# Designing a nanobody against a PTS EIIB domain

Small residues leave a binder little to grip. This site, on a PTS EIIB type-2 domain-containing protein from the Terrabacteria group, combines a loop of glycines and alanine with nonpolar helix surfaces and scattered charges. The problem is to cover the greasy parts without stranding polar groups. All structures and binding outcomes here are computed rather than measured, and may be mistaken.

Target sequence: MKKVIVACGGAVATSTVAANKIRELAKREGIPVEVSQCRVNELESKKDGIDLIVTTAKVKKDYGVPVVHGVAFISGVNMEATEQKILDVLKK

Starting nanobody: QVQLVESGGGLVQAGGSLRLSCAASGRTSSILAMGWFRQAPGKERESVAAISWRLGITHYADSVKGRFTISRDNSKNTVYLQMNSLKPEDTAVYYCAAIEPNGDYEEDYIDYWGQGTQVTVSS

Predicted complex (target, then binder):
């Protein structure tokens, strides 16, 4: 089972949208995932055992875990490319 | 700085329709997007539909595609959710949310939420 954490800065609405879209994507692709949400400032303490971080805020730290920026789930622009980046991580 | 007031909820038979409204007031000039979320008893809050303010780009949850339509009236700072072909599983408290930029160093957003409006779909 792959573990994904979706991290927002100040707007939990953004990470909720992204988390729901990631669950829908994984379901369509038949990939078992566990999706959780947190704030960016919690990532360092929550990153252990995480296969993918998706953010809806800009992050500059290297957490040692693949990071995908999920602005597409908010804007609607480049959704397919963003989904493919996520699948590339989850299918390894 | 932004206040959101939902209206239009209520009790409806399965197969029926409702139209939710969310009026934004206060300092609304920076709103980037608005959307609808819902929370059913014992479930986590989930996104239902969202619309970007300037471009009108829409998103829908898979469970509501083809049945729900989000729209906006920028002159009234209001978003609408037209809910057709309602099912008992659509029963939830529906919350309106607005998103605006957070001007901090991390380039981020802040959100505002309404109080919620109950939608109940009876079989």
């Amino acid at each position: 089972m792959k573990k994904v954490i979706v991290a927002c800065g100040g707007a939990v609405a953004t990470s909720t949208v992204a988390a729901n879209k990631i669950r829908e994507l994984a379901k369509r692709e038949g990939i078992p995932v566990e999706v959780s949400q947190c704030r960016v400032n919690e990532l360092e303490s929550k990153k252990d055992g995480i296969d993918l971080i998706v953010t809806t805020a800009k992050v500059k730290k290297d957490y040692g875990v693949p990071v995908v920026h999920g602005v597409a789930f908010i804007s609607g622009v480049n959704m397919e490319a963003t989904e493919q980046k996520i699948l590339d991580v989850l299918k390894k | 700085q932004v206040q959101l007031v939902e209206s239009g909820g209520g009790l409806v038979q399965a197969g029926g329709s409702l139209r939710l409204s969310c009026a934004a007031s206060g300092r609304t000039s920076s709103i980037l997007a608005m959307g609808w979320f819902r929370q059913a008893p014992g479930k986590e809050r989930e996104s239902v539909a969202a619309i970007s303010w300037r471009l009108g780009i829409t998103h829908y949850a898979d469970s509501v595609k083809g049945r729900f339509t989000i729209s906006r009236d920028n002159s009234k700072n209001t978003v609408y959710l037209q809910m057709n072909s309602l099912k008992p599983e659509d029963t939830a408290v529906y919350y309106c949310a607005a998103i605006e930029p957070n001007g901090d160093y991390e380039e981020d957003y802040i959100d505002y939420w309404g109080q919620g409006t109950q939608v109940t779909v009876s079989s």

Numbering runs sequentially along each chain rather than following an antibody scheme. Each round edits the nanobody and is compared with the best design so far.

## Round 1: S52->F and E107->D

With S52->F in CDR2 and E107->D in CDR3, predicted affinity is higher, and both edits are kept. S52 had no steady contact, whereas F52 lies against target I74 and S75. D107 retains the glutamate's packing and backbone hydrogen bond with target K58, so the new aromatic contact is the likelier, though unproven, cause. Elsewhere, binder E44 gains a salt bridge to target R23 and binder Y109 reaches target I74, while binder S47 loses its backbone bond to target N20.

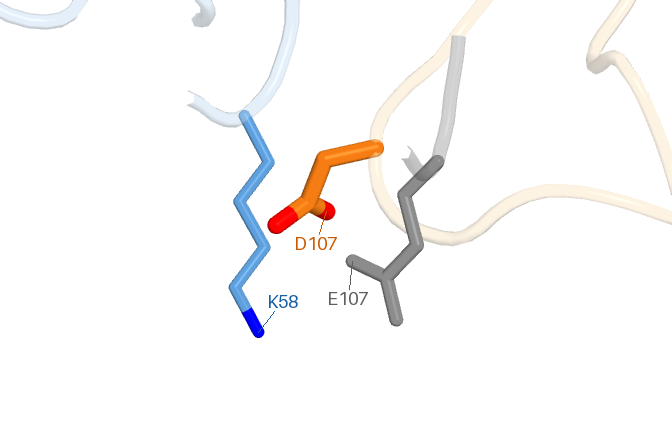
E107->D beside target K58, with the old side chain gray, the new one orange and target residues blue. Only one of the repeated predictions is pictured each time, with dashes for its possible hydrogen bonds; a bond that most other predictions lack is treated as absent in the text.

## Round 2: I57->L and D107->Q

The pair I57->L (CDR2) and D107->Q is inferior by the score and is dropped. L57 settles against target G76, which I57 only grazed, but Q107 holds target K58 by the backbone bond alone. Binder F52 also slips off target S75, and binder Y60 loses a backbone bond to target K21. These losses may outweigh the gain.

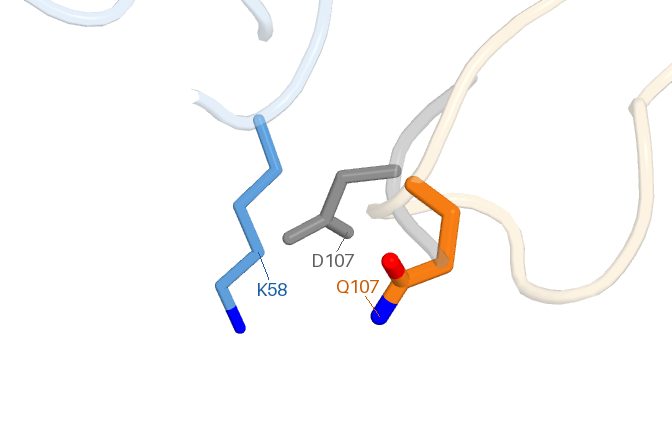
D107->Q beside target K58.

## Round 3: I99->A and Y109->Q

Together, I99->A and Y109->Q in CDR3 are predicted to destabilize the complex greatly. No reliable binding pose emerges, and neither edit is kept. I99 covered target A13 and T14, while Y109 covered T14 and I74. Shrinking one and making the other more polar plausibly strips away nonpolar packing.

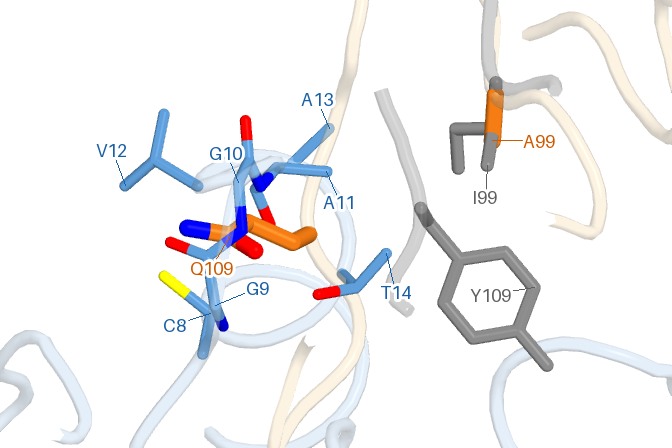
Y109->Q and I99->A overlaid on the earlier pose, near target residues C8 through T14.

## Round 4: L55->M, E106->F and D107->A

Predicted affinity is far lower with L55->M in CDR2 plus E106->F and D107->A in CDR3, so all are discarded. The variant cannot be placed with confidence. L55 only brushed target V77, but both acids lay against target K58, with E106 forming a salt bridge. Removing their charge beside a lysine may be the larger cost.

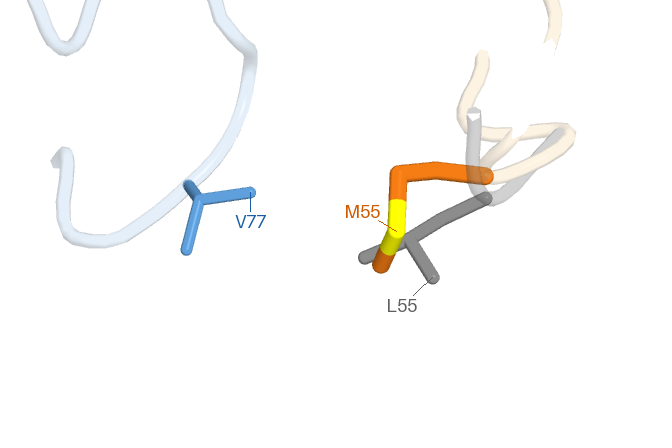
L55->M overlaid on the earlier pose, near target V77.

## Round 5: A33->W

On its own, A33->W in CDR1 is far inferior by the score and is not kept. A33 had no steady target contact, and the tryptophan variant has no dependable pose. The contacts offer no explanation.

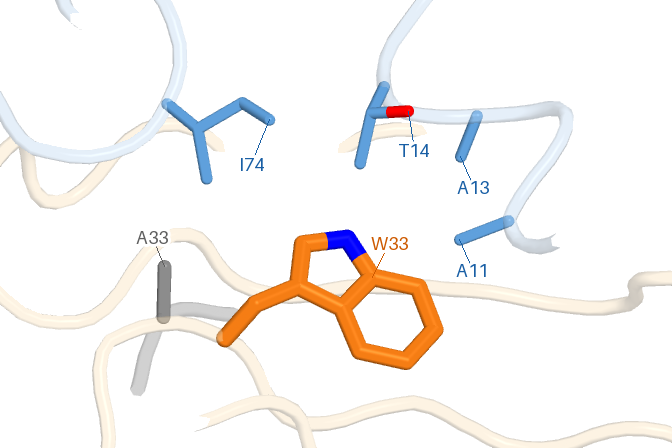
A33->W near target A11, A13, T14 and I74.

## Round 6: A33->W and Y105->N

Combining A33->W with Y105->N in CDR3 is predicted to stabilize the complex, and both carry forward. W33 now rests on target V17, a suitable nonpolar partner, although binder Y109 loses its backbone bond to target A11 and its contact with I74. Y105->N is the only difference from round 5, yet neither residue at 105 steadily touches the target. It may help CDR3 accommodate the tryptophan.

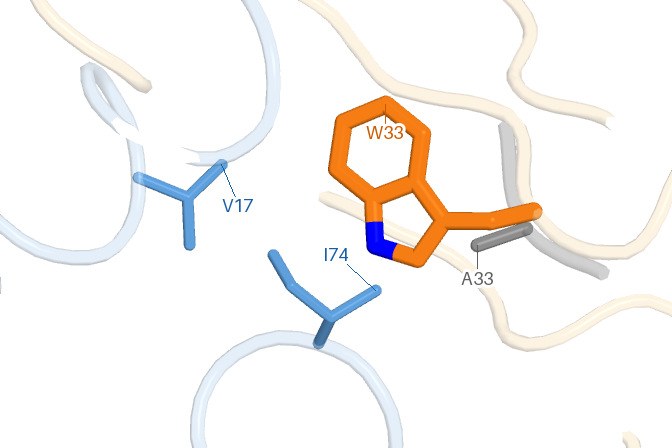
A33->W near target V17 and I74.

## Round 7: D107->N and I110->V

The CDR3 edits D107->N and I110->V give much lower predicted affinity and are dropped. Position 107 loses target K58, and position 110 loses its faint touch on target A11. In the framework, hydrogen bonds from S47 to target N20 and from D62 to target E24 also disappear, suggesting that conservative loop edits can disturb distant contacts.

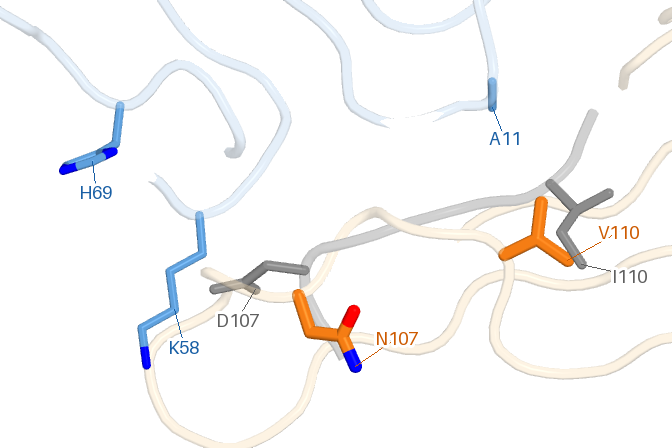
D107->N and I110->V near target A11, K58 and H69.

## Round 8: I99->A and D107->E

I99->A with D107->E is predicted to destabilize the complex severely, leaving no trustworthy pose, and both are set aside. Glutamate at 107 already contacted target K58 in the starting design. Suspicion therefore falls on alanine, probably too short to replace I99 against target A13 and T14.

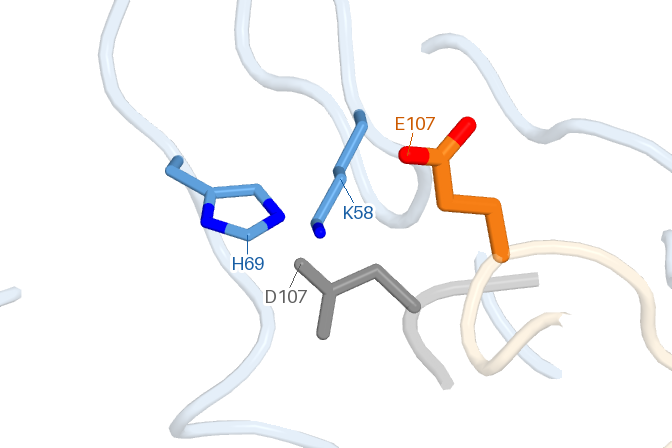
D107->E overlaid on the earlier pose, near target K58 and H69.

## Round 9: D107->W and Y109->Q

By the score, D107->W with Y109->Q is far inferior, and neither stays. The model finds no convincing pose. A bulky ring replaces the acid beside target K58, and a flexible amide replaces the ring on target T14. Either could spoil the fit.

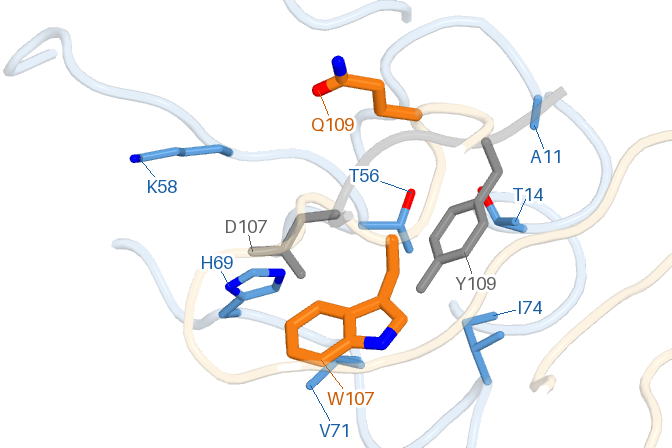
D107->W and Y109->Q near target T14, K58 and I74.

## Round 10: F52->R, Y109->F and D111->N

For F52->R, Y109->F and the CDR3 edit D111->N, predicted affinity is much lower, and all are rejected. The pose is unresolved. F52 covered target I74 through G76, an unpromising place for a charge, and Y109 lay on target T14. D111 hydrogen-bonded to the backbone of target V12 and A13, at a helix start where exposed NH groups generally favor an acid over an amide.

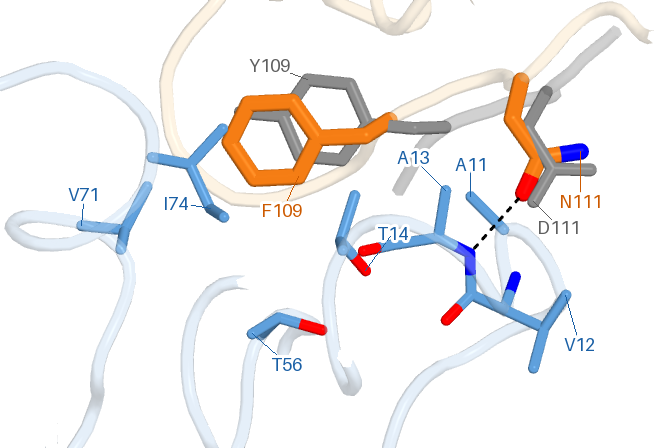
D111->N and Y109->F near target V12, A13, T14 and I74.

## Round 11: H59->Y and Y109->R

H59->Y in CDR2 and Y109->R make a design far inferior by the score, which is abandoned. The nanobody binds in a different modelled pose. Position 59 moves from grazing target K21, G76 and M79 to lying on V12, A13 and T16. R109 merely skims target G9 and G10, so losing the tyrosine's hold on T14 may contribute to the shift.

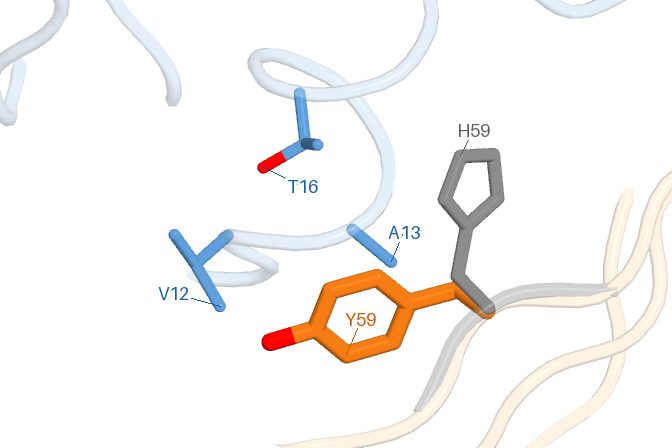
H59->Y near target V12, A13 and T16, with the old binder overlaid on the new pose.

## Round 12: Y109->N, I110->K and D111->F

Rewriting CDR3 with Y109->N, I110->K and D111->F is predicted to destabilize the complex sharply, so none is retained. No credible pose remains. The ring on target T14 is gone, a charge replaces the light contact with A11, and phenylalanine cannot accept the backbone hydrogen bonds from V12 and A13.

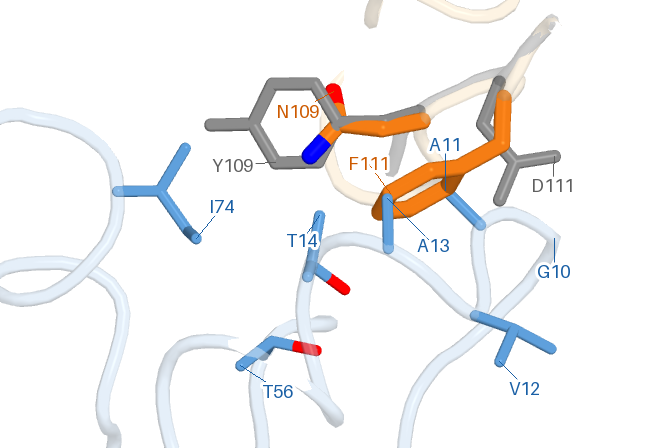
D111->F and Y109->N overlaid on the earlier pose, near target V12, A13 and T14.

## Round 13: L32->E, N102->S and D107->G

L32->E in CDR1, with N102->S and D107->G in CDR3, is superior by the score, and all carry forward. Positions 32 and 102 have no steady target contact before or after. G107 trades packing on target K58 for a restored backbone bond to it. Binder F52, I99 and D108 gain contacts with target F73, I74 and A57 respectively, while the salt bridge to target R23 goes. Glycine may let the loop settle, but its effect is not isolated.

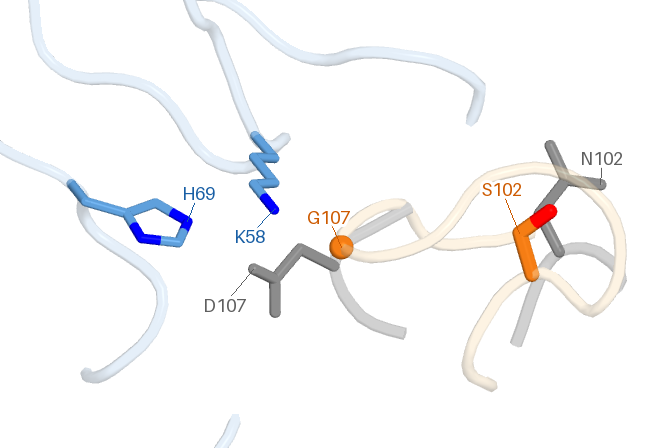
D107->G and N102->S near target K58 and H69.

## Round 14: L55->F, H59->Y and Y109->S

Predicted affinity is far lower after L55->F, H59->Y and Y109->S, and the set is dropped. F55 loses a marginal contact with target V77, while Y59 meets target K21 as histidine did. Y109 spanned target T14, V71 and I74, but serine only brushes A11 and T14. Binder F52 also leaves target F73, I74 and G76. The returning salt bridge to target R23 apparently cannot offset so much lost packing.

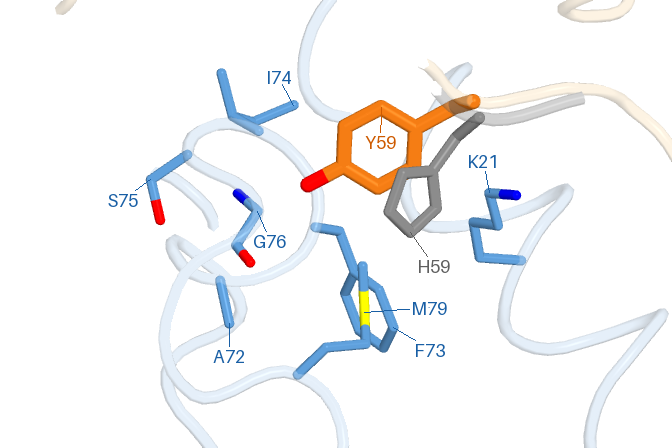
H59->Y near target K21, G76 and M79.

## Round 15: Y109->W

Y109->W alone is predicted to stabilize the complex and is kept. Tryptophan preserves the packing on target T14, V71 and I74 and adds a hydrogen bond to the T56 backbone, presumably through its indole NH. Binder L55 also comes to rest on target G76. A broad ring with its own donor seems well suited here.

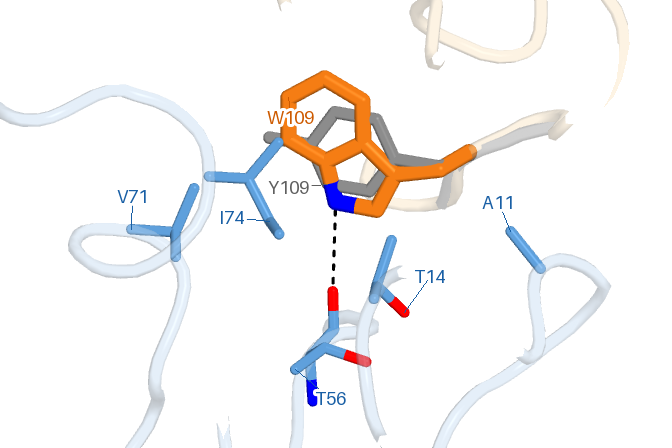
Y109->W near target T14, T56, V71 and I74.

## Round 16: F52->S and T58->P

With F52->S and T58->P in CDR2, predicted affinity is lower, so neither is adopted. F52 covered target F73 through G76, whereas serine only just reaches S75. Position 58 has no steady contact either way. Binder H59 and I99 also lose target M79 and I74, respectively. The result supports the ring's value, although proline may distort the backbone too.

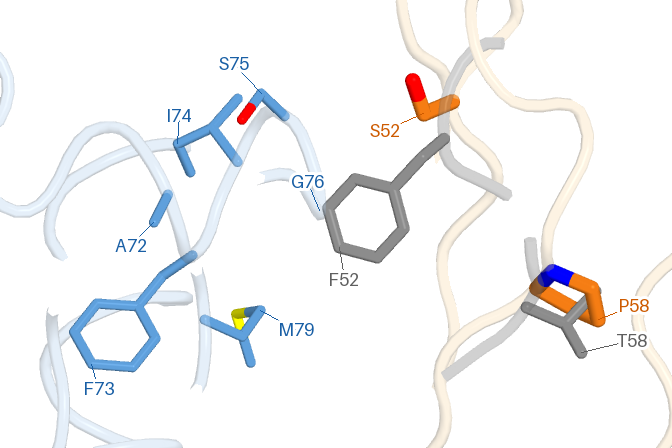
F52->S and T58->P near target F73 through G76.

## Round 17: W33->D, I99->R and D111->E

The variant with W33->D, I99->R and D111->E is far inferior by the score, lacks a reliable pose and is discarded. Charges replace W33 on target V17 and I74, and I99 on target A13, T14 and I74, where burying them is probably costly. The longer E111 may also misalign the bonds to the target V12 and A13 backbone.

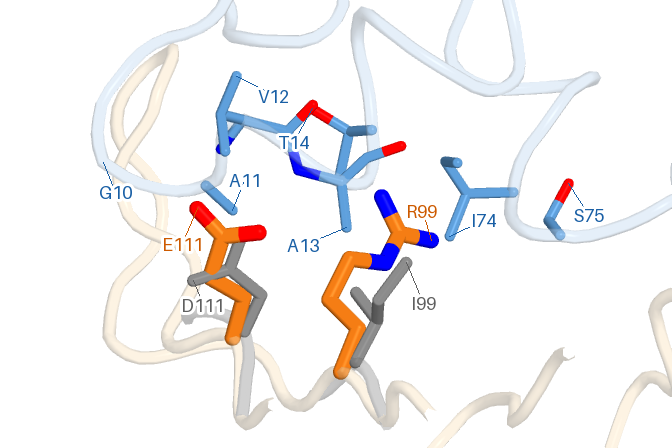
I99->R and D111->E overlaid on the earlier pose, near target V12, A13, T14 and I74.

## The resulting design

The best design overall comes from round 15 and carries L32->E, A33->W, S52->F, N102->S, Y105->N, E107->G and Y109->W. Its predicted affinity is far higher than the starting nanobody's, and its interface is modelled with confidence.

Final sequence: QVQLVESGGGLVQAGGSLRLSCAASGRTSSIEWMGWFRQAPGKERESVAAIFWRLGITHYADSVKGRFTISRDNSKNTVYLQMNSLKPEDTAVYYCAAIEPSGDNEGDWIDYWGQGTQVTVSS

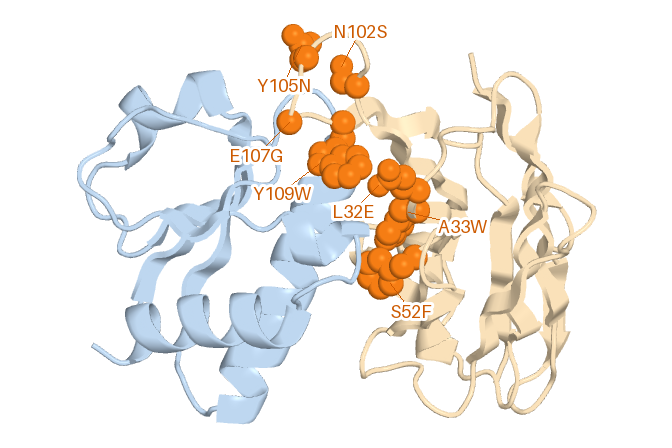
The whole final complex, with the target pale blue, the binder pale orange and side chains that differ from the start as orange spheres.

## What this target wants

The predictions favor nonpolar cover around target I74, supplied by binder W33, F52, I99 and W109. Framework F37 and W113 extend that cover over target A13, with F37 also reaching T16 and V17. The clearest single preference is tryptophan at 109, while W33 is favored only in designs that also carry N105.

They also favor polar groups matched to the target's backbone: binder D111 at V12 and A13, D108 at G10, and G107 at K58. Position 107 needs no charge, and the salt bridge to target R23 appears dispensable.

The predictions argue against shrinking or charging position 99, removing the rings at 52 or 109, and replacing D111. Those edits only appear alongside others, so their individual costs remain uncertain.